# Editing an antibody against a microsporidian ATP synthase subunit

The starting design was an antibody Fv, a pair of heavy-chain and light-chain variable domains, and it had no reliably predicted position on its target, vacuolar ATP synthase subunit F from Microsporidia. All structures and binding effects described here were computed, not measured.

Target sequence: MDNRTRIGIIGDEETLTGFLIAGVENTHDNPNLIQVASATSEDDLRRAFYSLTSREDLAIVLVCDFAAEKLKDEIDTYKEIVPAILVIASKNKYT

Starting design: VH: QVQLVQSGAEVKKPGASVKVSCKAFGYTFTDYYMHWVRQAPGQGLEWVGWINPDSGGTNYAQKFQGRVTMTRDTSISTAYMELSRLRSDDTAVYYCARHDRDLGLLDIWGQGTMVTVSS VL: DIQMTQSPSSVSASVGDRVTIACRASESISHLLNWYQQRPGKAPQLLIYAAIVLASGVPSRFSGSGSGTDFTLTINSLQPEDFATYYCQQYRSNPWTFGGGTKLEIK

This is the structural model for those sequences.
């Protein structure tokens, strides 16, 4: 039985800090908030996406727009209903 | 240190039942599902099912439905698997393995319990 | 049930070789695939999860690839301690199922 009570986030430091201040918890053993930057490699982004979308405790994975652009193929081919993927604007829109 | 310690080897006759225990150490027992996986001698791995130790809820592979019962005692952090109406092809090493719900995987395994079914 | 097919069933290789092990699912499992290593007489140990993500403490010479139905485990620069049997396992749906295993023998 799925009990998906958390969210995952792939985004820049300012975006993640905002969610942490708002009370979103980051799990220590397998972080659900993954910091990335415009310089983050496509391999690292793909591993972050696969890691979060494989989790059984996530209802939604939020992906900052700059990361989503590099993950377009992964997102376009993603066919699972849960966790849902939602692209969000980042606070840091520049490389 | 996180570990799973299983009960000792069992020798059973066809038609009997066996109950294997798996005691958890070093973590909060009710936070992680417990899976049972078996391996016949010289063969590959076969999933038997899981138990949620918090709720007691279970899910069994169809092959074992009606013959397997998984239970737990949260007061001693111990999971159990009972297999009834044993036959010779149930001879295997039975492993318990912890399911990290965050990872969706089996990260810690017990040492295995050999169950031998012979006349 | 989702059937998992591994190939080859066994392989012999030398220290330093690159070894590739294949796993095929009977229907799409997305990236919900684990790889386990089982040394003789020991319980399996998680090697890779989510098809491509190395478990904590696993050497970087191990890598996974694939999505959908076709998956690969690669060992770059084989070491003596890599002598083991390797299993893929899908966790997209119950029952969870394992591949038949690939035994890696070092020449």
């Amino acid at each position: 039985m799925d009990n998906r009570t958390r969210i995952g986030i792939i985004g820049d430091e300012e975006t993640l800090t905002g969610f942490l201040i708002a009370g979103v918890e980051n799990t220590h053993d397998n972080p659900n908030l993954i910091q990335v930057a415009s310089a983050t490699s496509e391999d690292d982004l793909r591993r972050a996406f696969y890691s979060l979308t494989s989790r059984e405790d996530l209802a939604i994975v939020l992906v900052c727009d700059f990361a989503a652009e590099k993950l377009k193929d992964e997102i376009d081919t993603y066919k699972e209903i849960v966790p849902a993927i939602l692209v969000i604007a980042s606070k840091n829109k520049y490389t | 240190q996180v570990q799973l310690v299983q009960s000792g080897a069992e020798v059973k006759k066809p038609g009997a039942s066996v109950k294997v225990s798996c005691k958890a150490f070093g973590y909060t027992f009710t936070d992680y599902y417990m899976h049972w996986v078996r391996q016949a001698p010289g063969q590959g791995l076969e999933w038997v099912g899981w138990i949620n130790p918090d709720s007691g809820g279970t899910n069994y592979a169809q092959k074992f439905q009606g013959r397997v019962t998984m239970t737990r005692d949260t007061s001693i952090s111990t999971a159990y698997m009972e297999l009834s109406r044993l036959r010779s092809d149930d001879t295997a090493v039975y492993y318990c393995a912890r399911h990290d719900r965050d990872l969706g995987l089996l990260d810690i395994w017990g040492q295995g319990t050999m169950v031998t079914v012979s006349s | 049930d989702i059937q998992m097919t591994q190939s080859p069933s066994s392989v012999s290789a030398s220290v330093g070789d690159r070894v590739t092990i294949a796993c095929r699912a009977s229907e799409s499992i997305s990236h919900l695939l684990n790889w386990y290593q089982q040394r003789p007489g020991k319980a399996p140990q998680l090697l890779i999860y989510a098809a491509i993500v190395l478990a904590s403490g696993v050497p970087s010479r191990f890598s996974g690839s694939g999505s959908g139905t076709d998956f690969t485990l690669t060992i770059n620069s084989l070491q003596p301690e890599d002598f083991a049997t390797y299993y893929c396992q899908q966790y997209r749906s119950n029952p969870w199922t394992f591949g038949g295993g690939t035994k890696l023998e070092i020449k």

Residues are numbered sequentially along each chain, not by an antibody convention. Each design was made from, and compared with, the best one so far, called the parent sequence.

## 1. Light-chain Leu32→Asn

With Leu32→Asn in CDR-L1, the antibody was predicted to bind worse, and the edit was dropped. A hydrophobic side chain became a polar amide of similar size, but neither version could be placed reliably on the target, so contacts could not explain the loss.

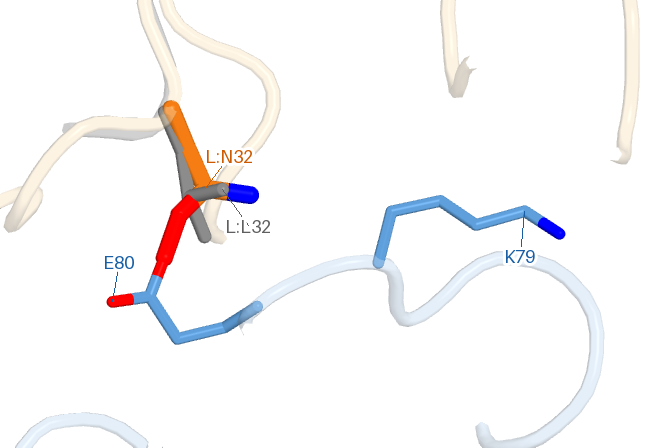
Light-chain Leu32→Asn near target Lys79 and Glu80, with the old binder laid onto the new pose, the old side chain gray, the new one orange and target residues blue. The close-ups each come from a single predicted structure, whose polar contacts are dashed; some don't hold up in repeat predictions, and the text doesn't count them.

## 2. Light-chain Val53→Asn

Predicted affinity also fell with Val53→Asn in CDR-L2. This was another hydrophobic-to-polar swap, again with no trustworthy complex to interpret. The starting design remained the parent sequence.

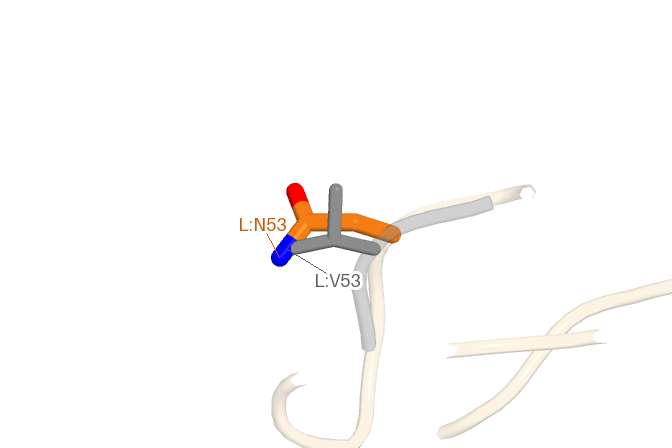
Light-chain Val53→Asn, with the old binder laid onto the new pose and no target residue close enough to draw.

## 3. Heavy-chain Tyr32→Arg + Arg101→Gln + Leu103→Phe + light-chain Leu32→Phe

Heavy-chain Tyr32→Arg + Arg101→Gln + Leu103→Phe, together with light-chain Leu32→Phe, raised predicted affinity and gave a new parent sequence. The antibody now sat in a well-defined position. Heavy-chain Phe103 in CDR-H3 lay against target Asn30, Ser51, Ser54 and Arg55, while light-chain Phe32 met target Ser54 and Glu80.

Heavy-chain Arg32 in CDR-H1 and Gln101 in CDR-H3 made no consistent target contact. The broad aromatic rings may have anchored the antibody around the end of a target helix, although no single edit could be given the credit.

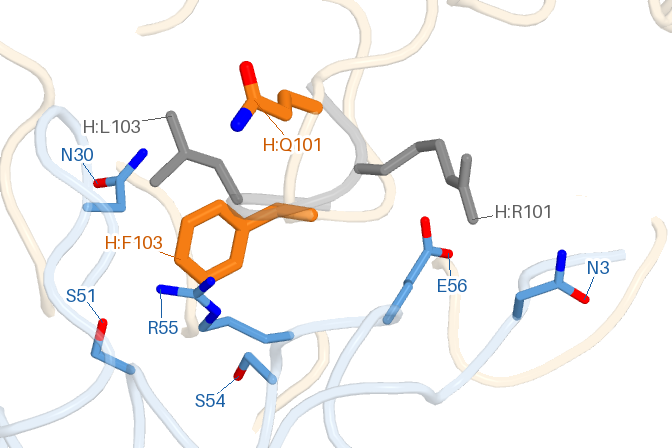
Heavy-chain Leu103→Phe + Arg101→Gln with target Asn3, Asn30, Ser51, Ser54, Arg55 and Glu56.

## 4. Light-chain His31→Tyr

The design carrying His31→Tyr in CDR-L1 was predicted to bind far worse and was set aside. The histidine had rested against target Tyr50 and Tyr78, hydrogen-bonding to the Tyr50 backbone and to Thr53 and Ser54. With tyrosine, the antibody's placement became uncertain. The longer side chain probably could not reproduce the fit of a compact ring with hydrogen-bonding nitrogens.

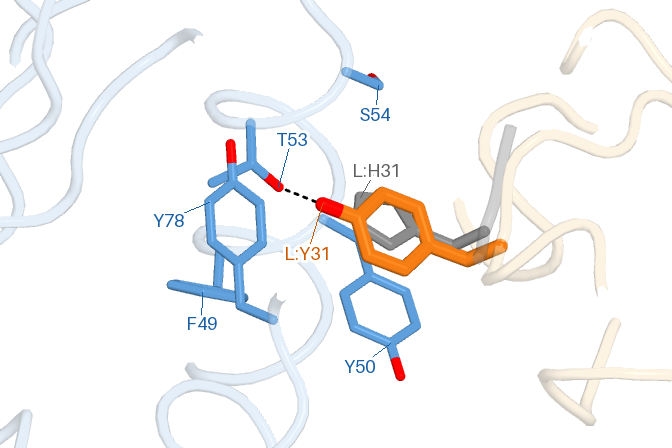
Light-chain His31→Tyr among target Phe49, Tyr50, Thr53, Ser54 and Tyr78.

## 5. Light-chain Arg92→Tyr

Arg92→Tyr in CDR-L3 sent predicted affinity sharply down. Arginine had lain against target Glu80 and formed a salt bridge with it, whereas the variant had no dependable binding position. Neutral tyrosine cannot pair charges with a carboxylate, which likely explained the loss. Arginine stayed.

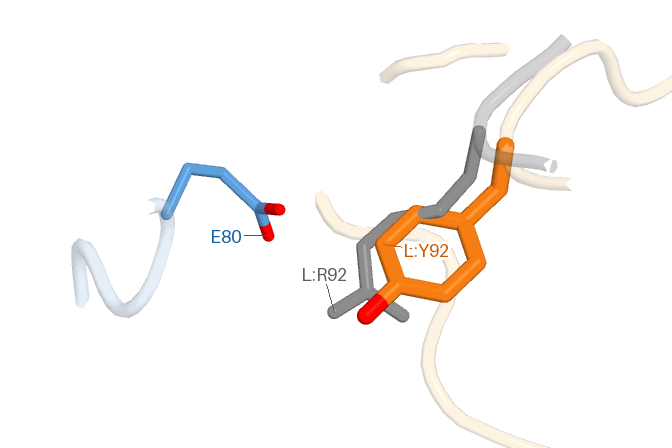
Light-chain Arg92→Tyr beside target Glu80, with the variant laid onto the earlier design's pose.

## 6. Heavy-chain Tyr33→Ile + Phe103→Ser + light-chain Phe32→His + Arg92→Leu

Combining heavy-chain Tyr33→Ile + Phe103→Ser with light-chain Phe32→His + Arg92→Leu made predicted binding much worse, and none of the edits was kept. Heavy-chain Tyr33 in CDR-H1 had touched target Met1 and hydrogen-bonded to its backbone. The design also gave up both phenylalanines around target Ser54 and the salt bridge to Glu80, and no clear complex emerged. Design 5 suggested that losing the arginine might have been damaging enough alone.

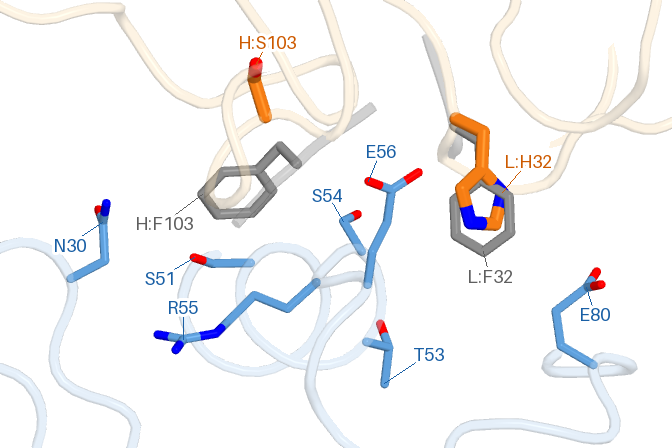
Heavy-chain Phe103→Ser + light-chain Phe32→His, laid onto the earlier design's pose, near target Asn30, Ser54, Arg55 and Glu80.

## 7. Light-chain Tyr91→Lys

After Tyr91→Lys in CDR-L3, the antibody was predicted to bind better, so lysine joined the parent sequence. It preserved tyrosine's hydrogen bond to the backbone of target Ser54. Elsewhere, heavy-chain Gln101 gained a backbone-to-backbone hydrogen bond with target Glu56, heavy-chain Asp102 lost its packing and salt bridge with target Arg55, and heavy-chain Phe103 left target Ser51.

A positive charge near acidic Glu56 may have helped, though the lysine showed no salt bridge at this stage.

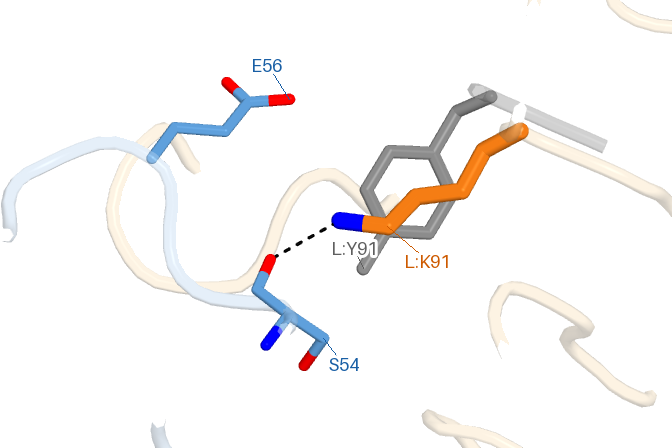
Light-chain Tyr91→Lys with target Ser54 and Glu56.

## 8. Light-chain Ala50→Arg

Predicted affinity fell steeply with Ala50→Arg in CDR-L2, and alanine was retained. Its methyl group had sat against target Tyr50, while the arginine variant could not be placed with confidence. A long, charged side chain was probably too much for this close-fitting spot.

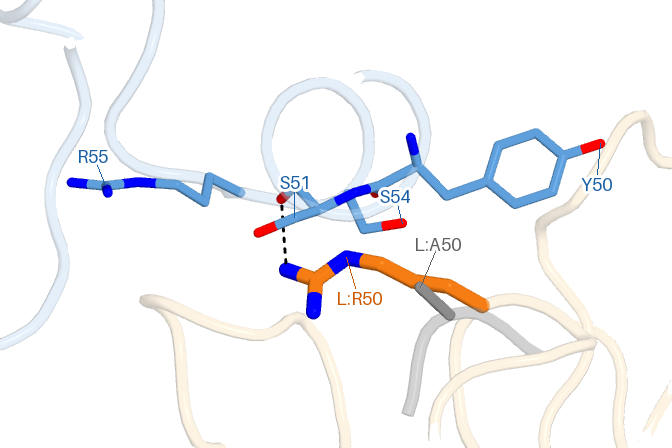
Light-chain Ala50→Arg near target Tyr50, Ser51, Ser54 and Arg55.

## 9. Light-chain Ala51→Leu

Ala51→Leu, one position along CDR-L2, improved predicted binding and was carried forward. Alanine had made no lasting contact, but leucine reached target Tyr50. Light-chain His31 also picked up contact with target Tyr78 again, although heavy-chain Gln101 lost its backbone bond to target Glu56. Covering more of the Tyr50 ring with a hydrophobic side chain was a plausible source of the gain.

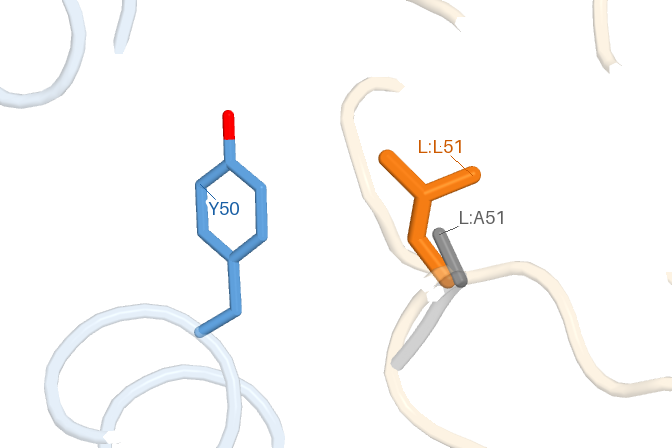
Light-chain Ala51→Leu beside target Tyr50.

## 10. Heavy-chain His99→Phe + Asp102→Glu + light-chain Ala50→Leu + Ile52→Asp

Heavy-chain His99→Phe + Asp102→Glu with light-chain Ala50→Leu + Ile52→Asp was predicted to bind far worse, leaving the parent sequence unchanged. In CDR-H3, His99 had contacted target Met1 and hydrogen-bonded to Glu56, while Asp102 had bonded to target Asn30 and the Glu56 backbone. In CDR-L2, Ala50 had touched target Tyr50, and Ile52 had lain across target Arg46, Arg47 and Tyr50.

The variant had no reliable placement. An aspartate near arginines might look attractive, but it sacrificed isoleucine's nonpolar surface. Crowding by leucine or the loss of histidine's hydrogen bond could equally have been responsible.

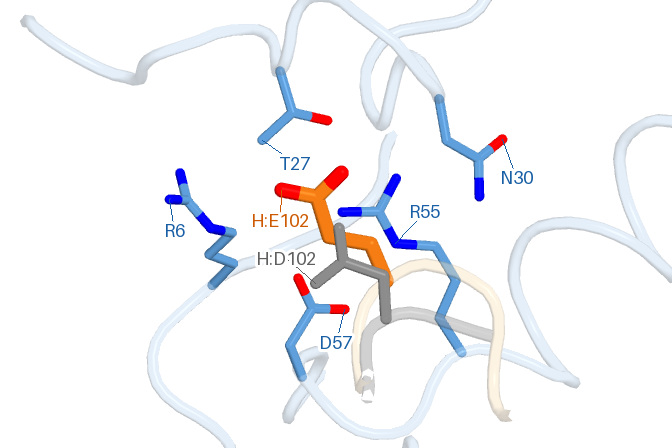
Heavy-chain Asp102→Glu with target Arg6, Thr27, Asn30, Arg55 and Asp57.

## 11. Heavy-chain Asp100→Leu

Predicted affinity rose with Asp100→Leu in CDR-H3, and the edit was adopted. Neither residue consistently touched the target, so the effect was probably indirect, through loop shape or charge.

Heavy-chain Gln101 recovered its backbone bond with target Glu56. Heavy-chain Asp102 exchanged its own bond to Glu56 for backbone hydrogen bonds to target Asn30 and Arg55, and no longer sat close to the like-charged Asp57. These changes apparently outweighed the lost contact between heavy-chain Phe103 and target Arg55.

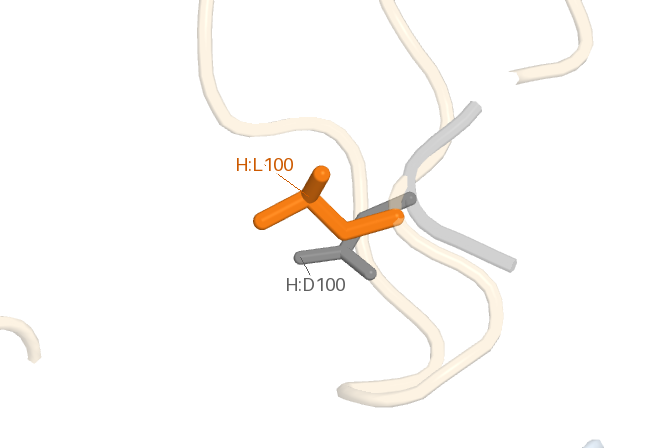
Heavy-chain Asp100→Leu, with no target residue near enough to be shown.

## 12. Light-chain Trp96→Gly

Trp96→Gly in CDR-L3 weakened predicted binding and was not kept. Tryptophan had only grazed target Glu56, and glycine made no regular contact. Yet hydrogen bonds disappeared between heavy-chain Gln101 and target Glu56, heavy-chain Asp102 and target Asn30, and light-chain Lys91 and target Ser54. The large ring may have braced the neighbouring loops.

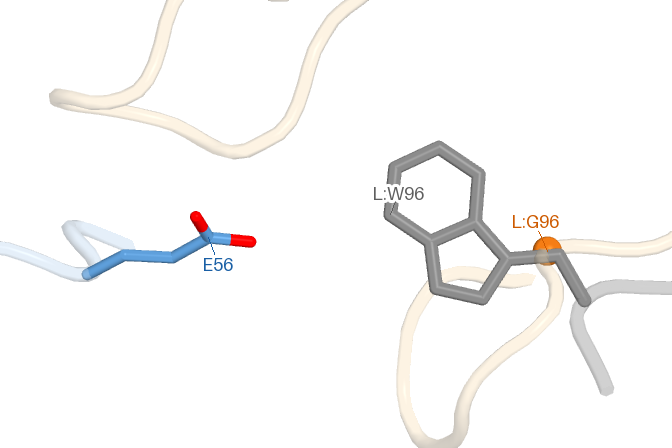
Light-chain Trp96→Gly near target Glu56.

## 13. Light-chain His31→Tyr

Tried on the updated parent sequence, His31→Tyr was again predicted to bind much worse, so histidine remained. This time the complex could be interpreted. Tyrosine kept the contact with target Tyr50 and the hydrogen bond to Thr53, but lost Tyr78. Light-chain Leu51 also came away from target Tyr50, and heavy-chain Asp102 approached target Asp57. As in design 4, the larger ring seemed a poor fit.

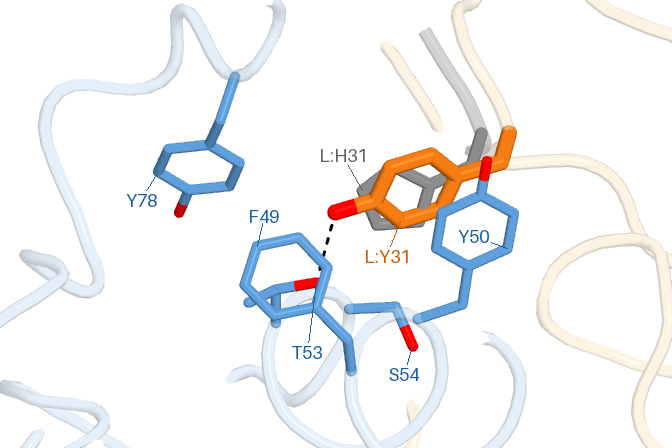
Light-chain His31→Tyr with target Phe49, Tyr50, Thr53, Ser54 and Tyr78.

## 14. Heavy-chain Asp102→Gly

Asp102→Gly in CDR-H3 caused a large fall in predicted affinity and was discarded. Backbone hydrogen bonds to target Asn30 and Arg55 gave way to one with Glu56. That glutamate lost both its backbone bond with heavy-chain Gln101 and a salt bridge that light-chain Lys91 had formed by then. Glycine's flexibility probably let the loop rearrange, suggesting that a side chain can matter even where the backbone makes the contacts.

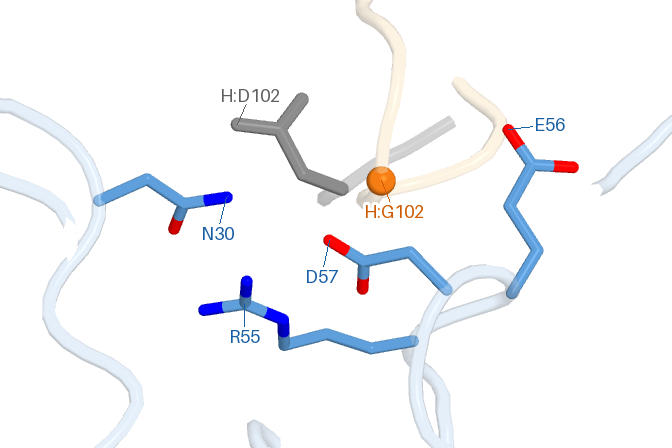
Heavy-chain Asp102→Gly among target Asn30, Arg55, Glu56 and Asp57.

## 15. Heavy-chain Phe103→Asn + Gly104→Arg + light-chain Phe32→Leu + Lys91→Tyr

With heavy-chain Phe103→Asn + Gly104→Arg and light-chain Phe32→Leu + Lys91→Tyr, the design was predicted to bind far worse and was rejected. Heavy-chain Asn103 replaced packing against target Asn30 with a hydrogen bond. Where glycine had only brushed the target, heavy-chain Arg104 formed a salt bridge with Glu56 but came near positively charged target Arg4.

Light-chain Leu32 kept target Ser54 but lost Glu80, and light-chain Tyr91 touched Ser54 without lysine's hydrogen bond or salt bridge. The backbone bonds of CDR-H3 shifted too. The new polar contacts apparently did not compensate, though the edits' separate effects were unresolved.

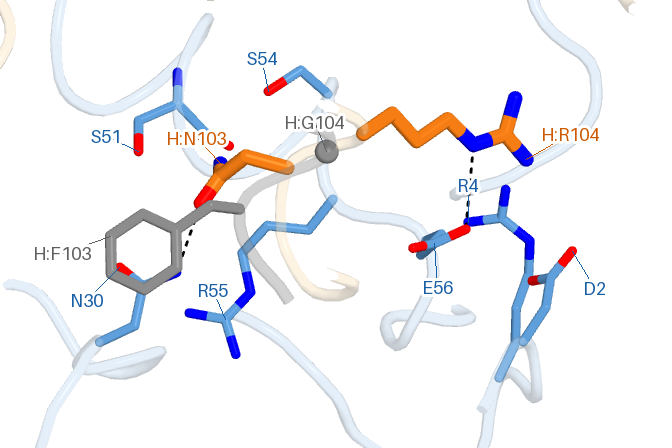
Heavy-chain Phe103→Asn + Gly104→Arg near target Arg4, Asn30, Ser54 and Glu56.

## The final design and what the target favored

Design 11 was the best overall, with a confidently modelled interface and far better predicted binding than the start. It carried heavy-chain Tyr32→Arg + Asp100→Leu + Arg101→Gln + Leu103→Phe and light-chain Leu32→Phe + Ala51→Leu + Tyr91→Lys.

Final sequence: VH: QVQLVQSGAEVKKPGASVKVSCKAFGYTFTDRYMHWVRQAPGQGLEWVGWINPDSGGTNYAQKFQGRVTMTRDTSISTAYMELSRLRSDDTAVYYCARHLQDFGLLDIWGQGTMVTVSS VL: DIQMTQSPSSVSASVGDRVTIACRASESISHFLNWYQQRPGKAPQLLIYALIVLASGVPSRFSGSGSGTDFTLTINSLQPEDFATYYCQQKRSNPWTFGGGTKLEIK

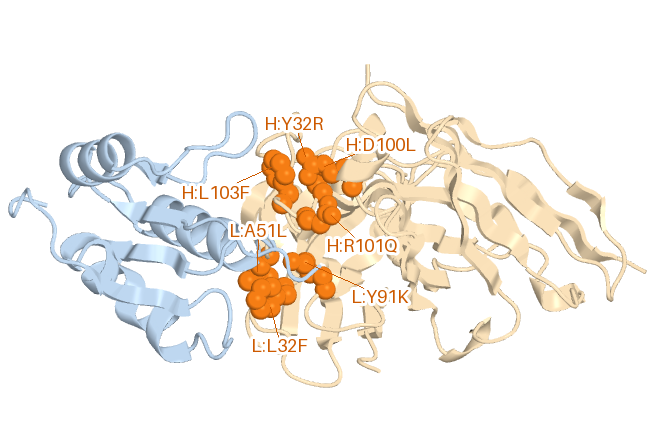
The whole final complex, with the target pale blue, the binder pale orange and side chains that differ from the start as orange spheres.

Along the target helix bearing Tyr50, the predictions favored a close fit from the light chain: compact, hydrogen-bonding His31, small Ala50, and hydrophobic Leu51, Ile52 and Val53. At target Glu56 and Glu80 they favored positive partners, light-chain Lys91 and Arg92. Aromatic rings at light-chain 32 and heavy-chain 103 accompanied the well-defined interface, though neither was tested alone.

On the heavy chain, Tyr33, Trp50 and His99 surrounded target Met1, while the backbones of Gln101 and Asp102 engaged target Glu56, Asn30 and Arg55. The predictions also favored heavy-chain Leu100 and light-chain Trp96, probably as support for that loop. They argued against tyrosine at light-chain 31, arginine at light-chain 50, removing the charge at light-chain 92, and glycine at light-chain 96 or heavy-chain 102.